# Side-chain substitutions in a nanobody against 5-hydroxyisourate hydrolase

The target was 5-hydroxyisourate hydrolase from Actinomycetota: MSLSTHVLDTTSGRPAQGVPVALDRLGPQGWEPVAEGMTDDDGRISGWHADRGRHRLRFEVPRSFFPEVSIVFDAPGEGHLHIPLLLSNFGYTTYRGS

The starting nanobody, numbered sequentially rather than by an antibody scheme, was: QVQLVESGGGVVQPGRSLRLSCAASGFILRFFSMGWYRQAPGKQRELVASIRGVPGRTYYADSVKGRFTISRDNSKNTMYLQMNSLKPEDTAVYYCAKLQILNGSTGVDVWGQGTQVTVSS

The two are predicted to dock like this:
């Protein structure tokens, strides 16, 4: 299945480019790396794969009150999975999008 | 943009030590997987050691285990390879690499220019 994310700074209303993101899959000996990259000019990563199982997206945002955001989710293994990160001064939001 | 600059190579006698440095620019080194490769004359380039991003898990080729140590100094955005108990077989050009991990496969995104290490009597 394909996986994508989008990082948006809701304070500025702009995409957050150059944000390091890592995708891991939970295996028998812990988290195993699946992909690493940075968000593009539109704040996006696309074209990653998430097989069925438990995964972790990790975002590095060193200038934020939340300098590291980790999102653990259970990938269904089929279709497309979009998991954006919306950042603000006092919170962040993630959800399963389309 | 993304650049890797190796230093610290040289000519040394067997049994001595060298420390290689890899200064990174254009990205924050600790967020990405990094590696040291070497290429001896007439041979293919081979992975010697690697370090994952966070949390910094390391890997070593069997031929260097216990003798070489990969490390990094995040405040200097620099990676190191400490090479102890050097042997003539360690003679090679050593390359720093920013690794690419995609869909469970590991490749190289960016290579450094290389630094020569020569171990001879």
């Amino acid at each position: 299945m394909s996986l994508s994310t989008h990082v948006l700074d809701t304070t500025s209303g702009r995409p957050a480019q150059g944000v390091p993101v890592a995708l891991d899959r939970l295996g028998p000996q812990g988290w195993e790396p699946v992909a690493e990259g940075m968000t593009d000019d539109d704040g996006r990563i696309s074209g990653w794969h998430a097989d069925r199982g438990r995964h972790r997206l990790r975002f590095e945002v060193p200038r934020s009150f939340f300098p590291e955001v980790s999102i653990v989710f259970d990938a269904p293994g089929e279709g497309h999975l979009h998991i954006p990160l919306l950042l603000s001064n006092f919170g962040y939001t993630t959800y399963r999008g389309s | 943009q993304v650049q890797l600059v190796e230093s610290g190579g040289g000519v040394v006698q067997p049994g001595r030590s060298l420390r290689l440095s890899c200064a990174a620019s254009g990205f924050i080194l600790r967020f990405f997987s990094m590696g040291w490769y070497r290429q001896a004359p007439g041979k293919q380039r081979e992975l010697v050691a690697s370090i994952r991003g966070v949390p910094g898990r390391t890997y070593y080729a069997d031929s260097v285990k216990g003798r070489f140590t990969i490390s990094r100094d995040n405040s200097k955005n620099t990676m190191y390879l400490q090479m102890n108990s050097l042997k003539p077989e360690d003679t090679a050009v050593y390359y720093c690499a920013k690794l690419q991990i995609l869909n469970g496969s590991t490749g190289v995104d960016v290579w450094g220019q290389g630094t020569q290490v020569t171990v001879s009597s």

All structures and effects on binding were computed predictions, not measurements.

## 1. N103G

Note that N103G was expected to weaken the complex greatly. In the nanobody's CDR3, N103 had made a backbone hydrogen bond with target V34, while resting against target H49 and bonding to its backbone. With glycine there, no reliable binding pose emerged. Glycine can still form backbone bonds, so the lost side chain or a looser loop may have been responsible. The starting design remained the template.

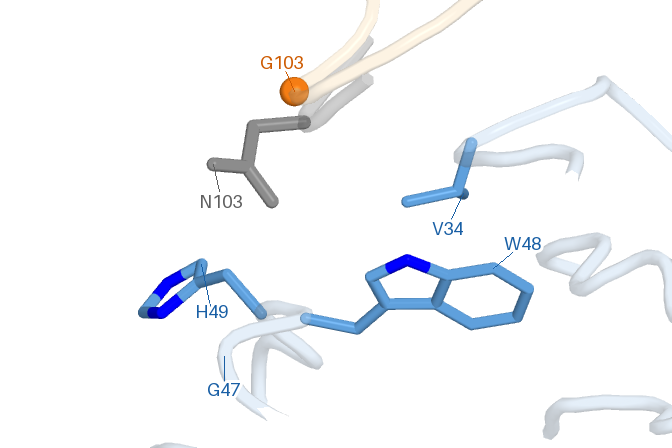
N103G near target V34, W48 and H49, with the old side chain gray, the new one orange and target residues blue. Dashes in these pictures mark polar contacts in a single prediction; the text follows the consensus of the predictions, so the two can differ.

## 2. P55G

P55G: a better binder, by prediction. The CDR2 proline had made no lasting target contact, and glycine only grazed target R58 and E68. Next door, however, nanobody V54 gained packing against target P20, A22 and E60, while nanobody F31 and F32 lost contact with target E60 and G37, respectively. Removing the rigid ring plausibly let the loop settle differently. This mutant became the template.

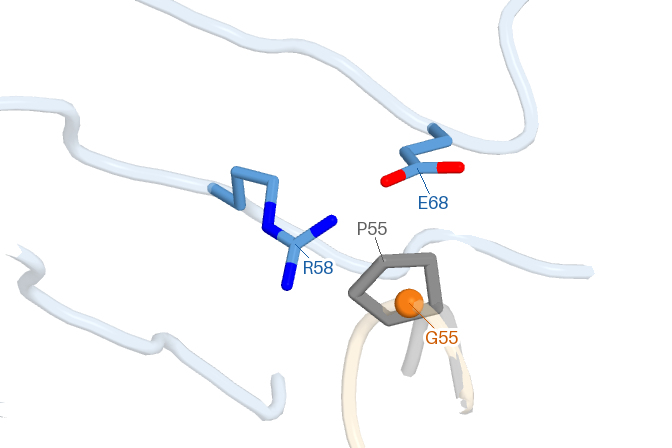
P55G near target R58 and E68, with the old binder laid onto the new pose.

## 3. V54L

Against the template, the V54L mutant roughly tied on predicted affinity. Valine at this CDR2 position lay against target P20, V21, A22, R58 and E60. Leucine covered the same patch and added a hydrogen bond from its backbone to target R58. The site seemed to accept a longer hydrophobic side chain without rewarding it, and valine stayed.

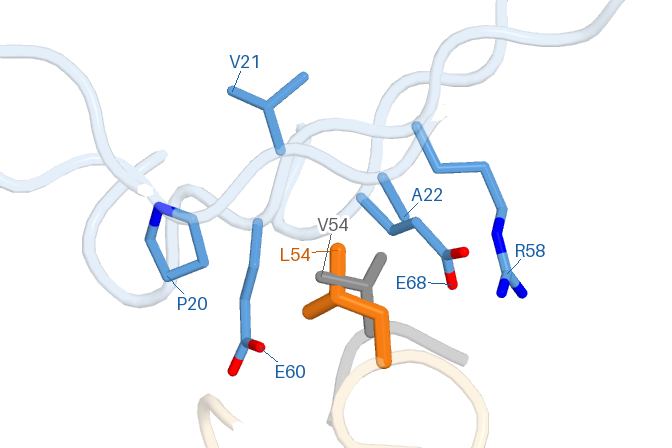
V54L among target P20, V21, A22, R58 and E60.

## 4. V54F

The call for V54F was that predicted binding stayed about flat. Phenylalanine kept valine's contacts and also reached target F59, while nanobody N103 picked up hydrogen bonding to target H49. So additional contacts did not necessarily make a better design, and the template was unchanged.

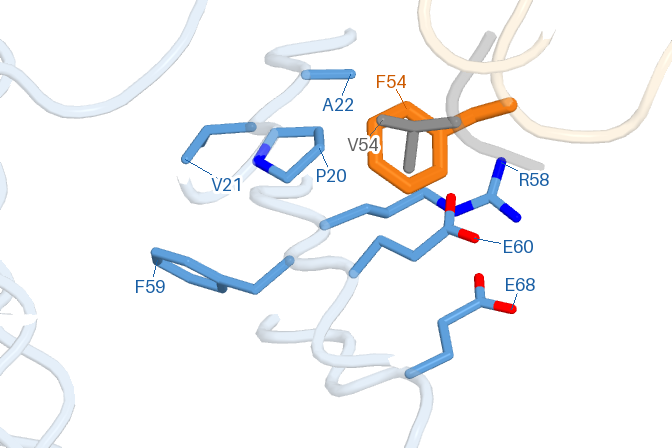
V54F among target P20, A22, R58, F59 and E60.

## 5. G53K

The G53K mutant, set against the template, was modelled as a far weaker binder. G53 in CDR2 had only skimmed target E36 and E60. You might expect lysine to suit those acidic neighbours, yet the mutant could not be placed on the target with confidence. Perhaps space was too tight, or the loop needed a backbone shape that glycine adopts easily. Glycine was retained.

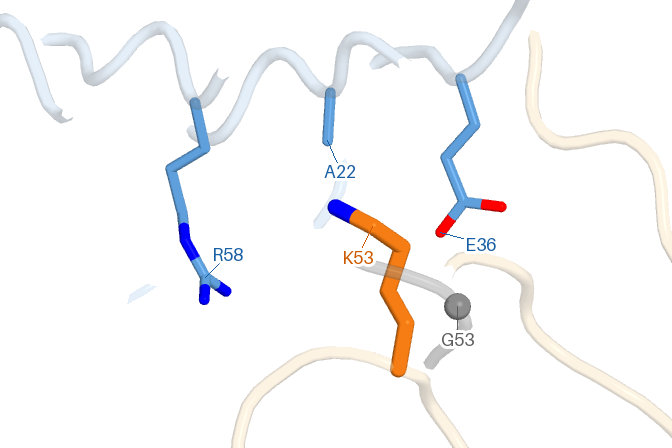
G53K near target A22, E36 and R58.

## 6. R57E

According to the prediction, the R57E mutant bound the target better than the template. The CDR2 arginine had hydrogen-bonded to the backbone of target W31, whereas glutamate formed a salt bridge with target R58. The likely benefit was a complementary charge beside that target arginine. R57E joined P55G in the template.

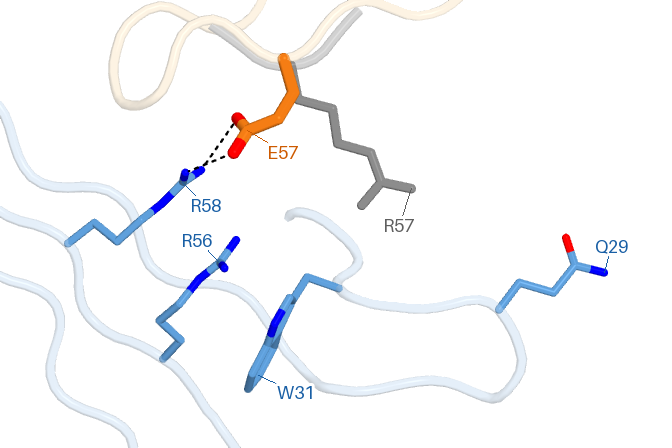
R57E with target W31, R56 and R58.

## 7. G55M

Note that G55M was expected to weaken the complex severely. Glycine in CDR2 had lightly brushed target R58, E60 and E68. Methionine pressed against R58 and E68 and bonded through its backbone to E60, but nanobody V54 lost its backbone hydrogen bond to target R58. As with proline here, a larger residue may have kept the loop from its preferred shape. The substitution was dropped.

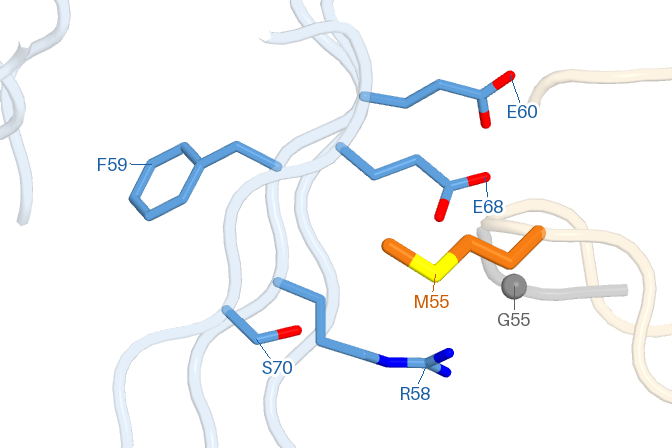
G55M beside target R58, E60 and E68.

## 8. F31Y, G104Y and G107T

F31Y, G104Y and G107T together: a better predicted binder. In CDR1, Y31 kept phenylalanine's contact with target P20 and added target M38. In CDR3, Y104 preserved glycine's backbone hydrogen bond with target V34. It also lay against target R25, V34 and D51, and hydrogen-bonded to target H55 and the D51 backbone. Nanobody position 107 made no persistent contact before or after.

Y104 looked the likeliest contributor, since tyrosine offers both a broad ring and a hydroxyl, but no substitution was tested alone. All three entered the template.

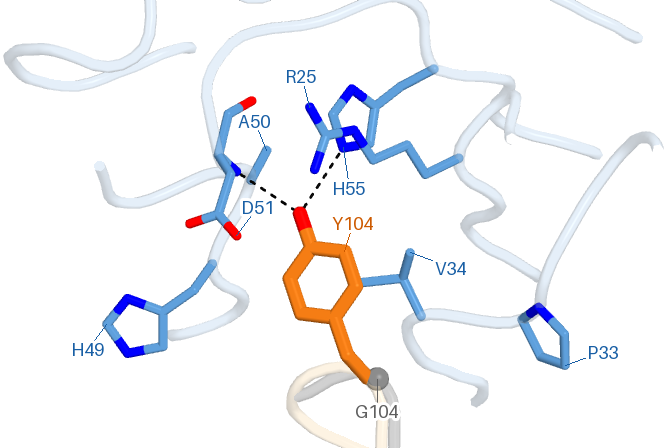
G104Y among target R25, V34, D51 and H55.

## 9. L102W

Against the template, the L102W mutant lost on predicted affinity. The CDR3 leucine had made only glancing contact with target V34, A35 and W48. Tryptophan did much the same, also grazing target G47, so its large ring found no real packing. The contacts did not explain the decline, and leucine stayed.

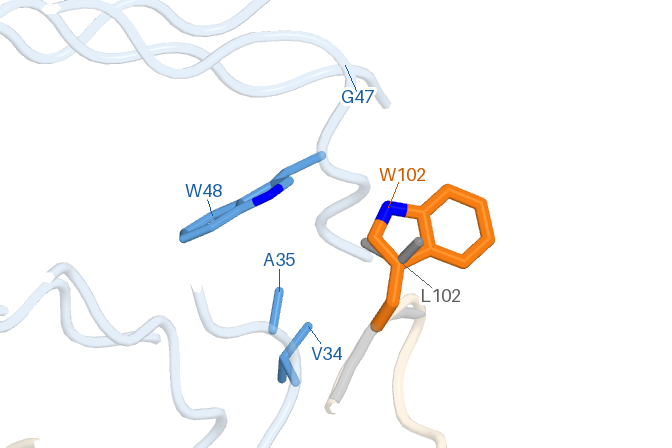
L102W near target V34, A35, G47 and W48.

## 10. G53K

For G53K on the updated template, the call was that predicted binding went down. This time there was a pose to inspect. Where glycine had skimmed target E36 and E60, lysine leaned on target E36 and G37 and hydrogen-bonded to the G37 backbone. Nanobody V54 gained target V21, but in CDR1, Y31 lost target P20 and F32 lost target M38. Making room for lysine apparently disturbed the aromatic packing nearby, and it was not kept.

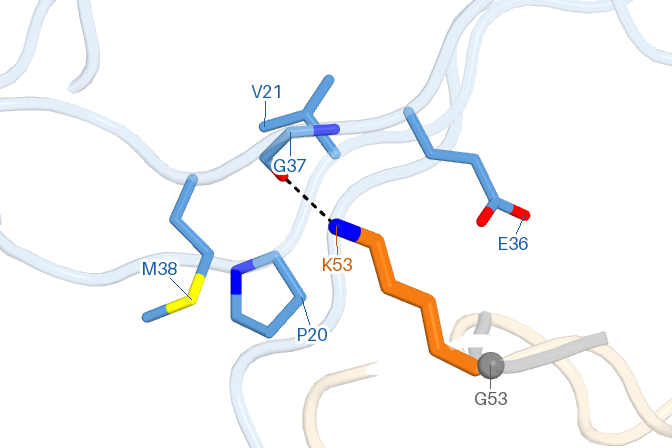
G53K with target P20, E36, G37 and M38.

## 11. Y31E, S33K and L102F

The mutant carrying Y31E, S33K and L102F, set against the template, was computed to be a much weaker binder. Nanobody Y31 had covered target P20 and M38, nanobody S33 had hydrogen-bonded to target E36, and nanobody L102 had brushed target V34, A35 and W48. The mutant gave no dependable pose. A charge against a nonpolar patch, or a long lysine in serine's place, could have hurt, but the effects could not be separated. None of the three was kept.

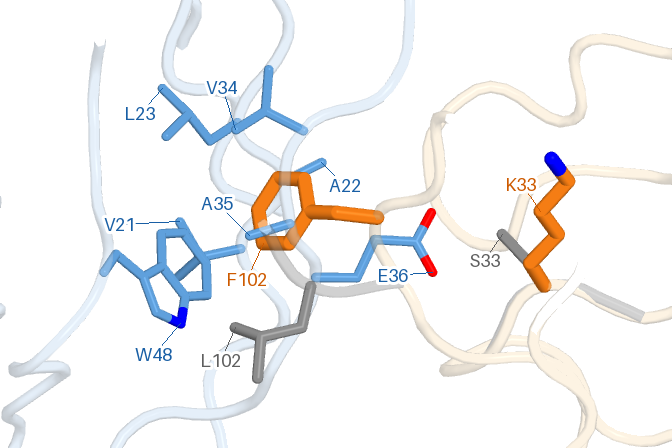
L102F and S33K near target V34, A35, E36 and W48, with the mutant laid onto the earlier design's pose.

## 12. Y31V, R52G and S105Y

According to the prediction, the mutant with Y31V, R52G and S105Y bound far worse than the template. In CDR2, R52 had formed salt bridges with target D24 and E36 and rested on target P33, although it sat near the like charge of target R58. Glycine kept none of this. Nanobody V31 held target P20 but lost M38, and position 105 in CDR3 still only grazed target V34.

Elsewhere, nanobody E57 switched its salt bridge from target R58 to R56, nanobody F32 lost target M38, and nanobody S33 and N103 gained hydrogen bonds. Losing R52's salt bridges was a plausible cause, though not an isolated one. The template stood.

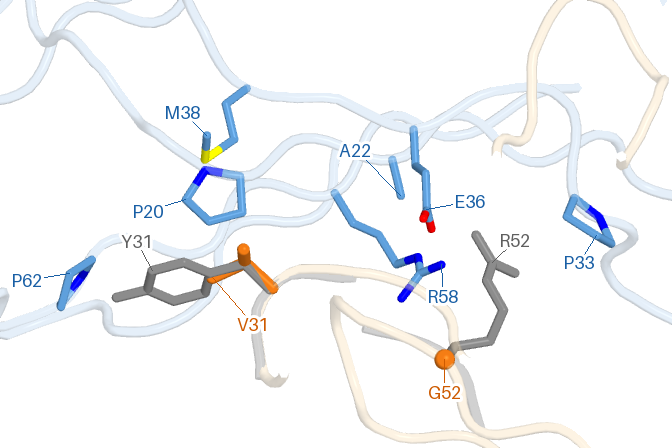
R52G and Y31V with target P20, P33, E36, M38 and R58.

## 13. V54F, L102T and Y104G

Note that V54F, L102T and Y104G together were expected to weaken the complex sharply. Nanobody F54 gave up valine's contact with target P20 and reached target F59, E60 and E68. In CDR3, T102 merely brushed target V34. G104 kept the backbone bond to that valine but lost all of tyrosine's side-chain interactions. Added contacts from nanobody S33 and N103 did not compensate.

Because V54F alone had been about neutral on an earlier template, suspicion fell on CDR3, especially Y104G, though L102T could have contributed. The mutant was set aside.

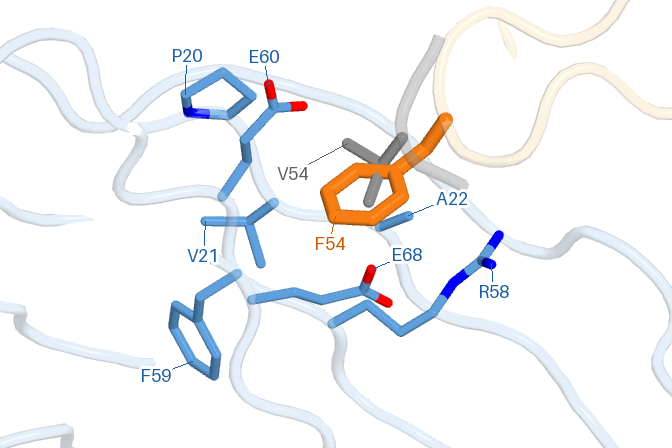
V54F with target P20, A22, R58, F59, E60 and E68.

## 14. E57R

E57R: a worse binder in the model. Restoring the original CDR2 arginine removed the salt bridge to target R58 and left only a light touch on target W31. Nanobody V54 also lost its backbone bond to target R58. Nanobody R52 escaped that same arginine's like charge, and nanobody N103 gained a hydrogen bond to target H49, but evidently neither was enough. The reversal supported the charge-pairing explanation, and glutamate stayed.

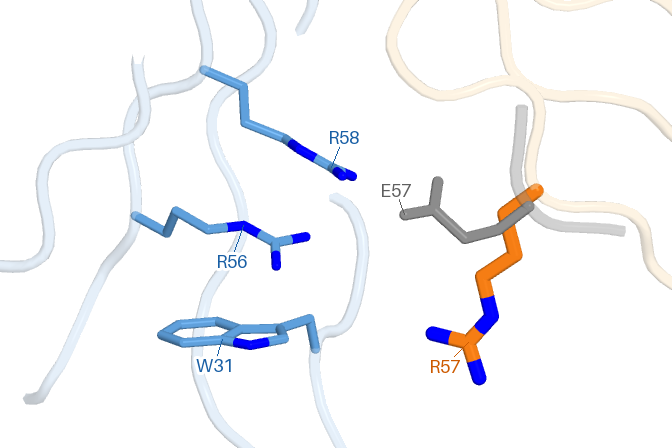
E57R with target W31, R56 and R58.

## 15. V54W

Against the template, the V54W mutant lost on computed affinity. Tryptophan kept valine's contacts with target A22 and R58, but traded target P20 for F59, E60 and E68. Nanobody S33, R52 and N103 also gained contacts, so the contacts alone offered no clear explanation. With leucine and phenylalanine tolerated earlier, tryptophan may have exceeded the size this site comfortably accepted. Valine was retained.

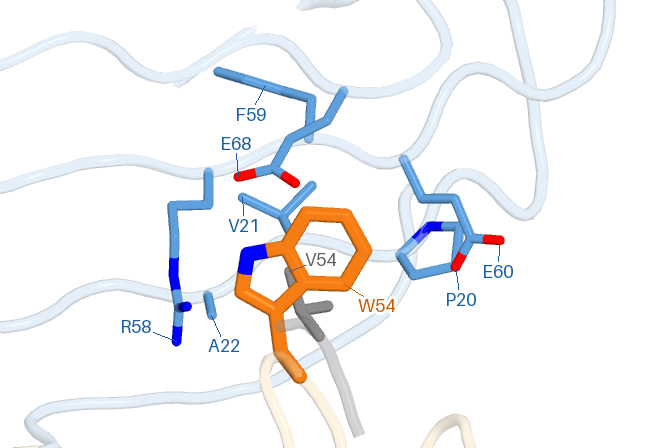
V54W with target P20, A22, R58, F59, E60 and E68.

## 16. I101T

The call for I101T was that predicted binding fell. The CDR3 isoleucine had lain along target P33, V34, A35 and E36, with a backbone-to-backbone hydrogen bond to E36. Threonine kept all of these contacts, although nanobody R52 now approached the like charge of target R56. A smaller, more polar side chain probably covered this strand less effectively, even with the same neighbours. Isoleucine stayed.

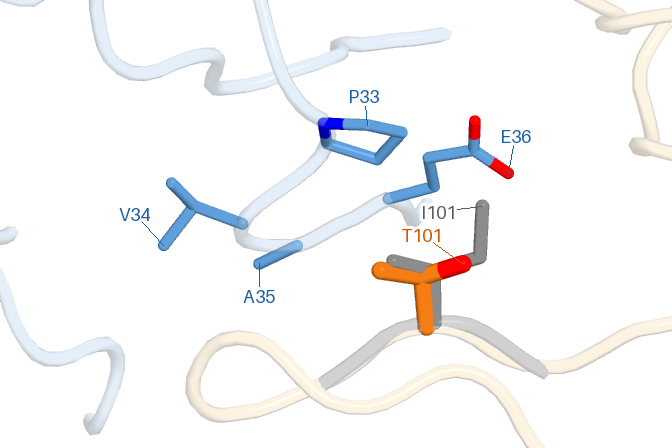
I101T along target P33, V34, A35 and E36.

## 17. G55Q

The G55Q mutant, set against the template, was predicted to be a much weaker binder. Glycine had only skimmed target R58 and E60, while glutamine settled against target R58 and E68. Nanobody S33 gained a backbone bond to target E36, and nanobody F32 lost target M38. Proline, methionine and glutamine had now all fared worse than glycine, suggesting that this CDR2 position needed small size or backbone freedom. The template was unchanged.

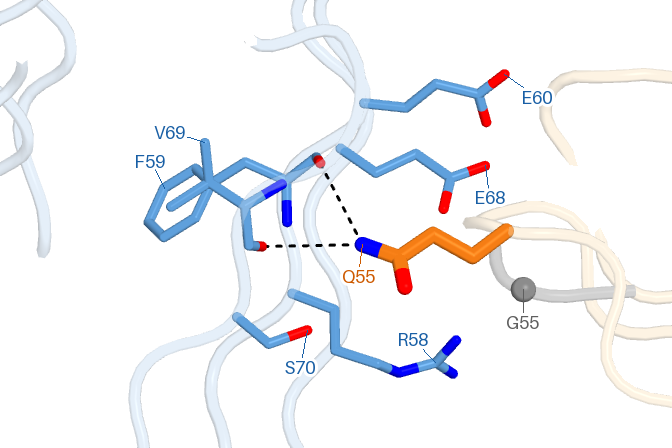
G55Q beside target R58, E60 and E68.

## 18. G53D

According to the prediction, the G53D mutant bound the target far worse than the template. The CDR2 glycine had sat just within reach of target E36 and E60, and with aspartate no trustworthy complex emerged. Charge repulsion may have contributed. But lysine had also fared poorly, so crowding or backbone strain was the more general explanation. Glycine stayed.

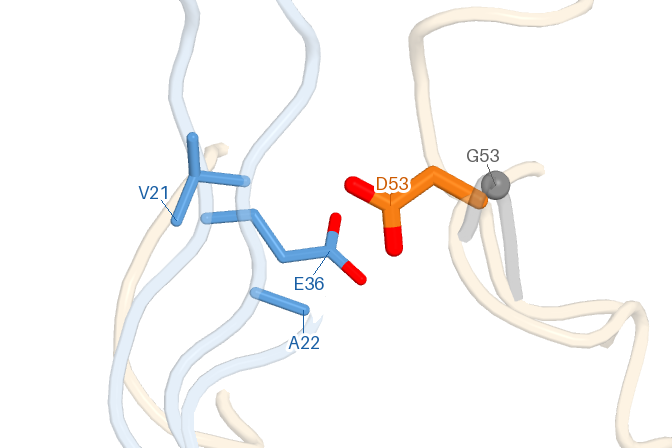
G53D near target V21, A22 and E36, with the mutant laid onto the earlier design's pose.

## The overall best design and what the predictions favored

The best design was mutant 8, which carried F31Y, P55G, R57E, G104Y and G107T. It was predicted to bind far better than the start, and its interface was modelled with confidence.

Its sequence was: QVQLVESGGGVVQPGRSLRLSCAASGFILRYFSMGWYRQAPGKQRELVASIRGVGGETYYADSVKGRFTISRDNSKNTMYLQMNSLKPEDTAVYYCAKLQILNYSTTVDVWGQGTQVTVSS

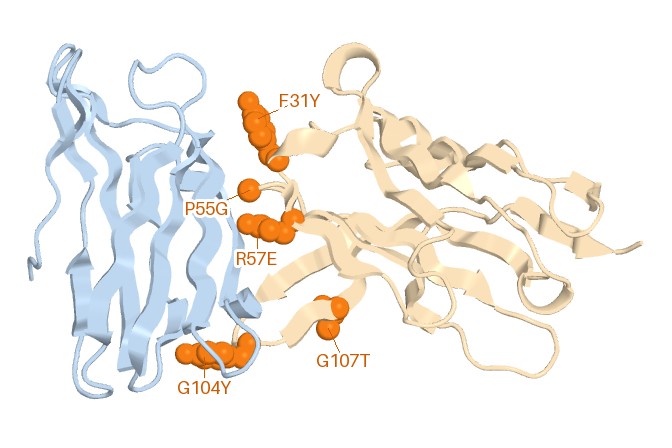
The whole final complex, with the target pale blue, the binder pale orange and side chains that differ from the start as orange spheres.

So what did this target want from a binder? In CDR3, the predictions favored backbone pairing with the target strand at V34 and E36, through nanobody positions 101, 103 and 104. They preferred hydrophobic isoleucine to threonine at 101, and asparagine to glycine at 103. Tyrosine at 104 reached target R25, D51 and H55, although its support came only from combined substitutions.

In CDR2, they favored glycine at 53 and 55, flanking a hydrophobic residue at 54 against target P20, A22 and R58. Valine was sufficient there. They also favored complementary charges: glutamate at 57 for target R58 and, on less direct evidence, arginine at 52 for target D24 and E36.

In CDR1, the best design placed aromatic rings at 31 and 32 over the target's P20 and M38 patch, a small hydrogen-bonding serine at 33 beside target E36, and R30 in a salt bridge with target E60. None of these positions was tested alone.

The nanobody changes to avoid, by these predictions, were charged side chains at 53, proline or long side chains at 55, arginine at 57, and tryptophan at 54 or 102. Extra bulk in CDR2 often added contacts without improving predicted binding, and at 53 and 55 the favored choice was no side chain at all.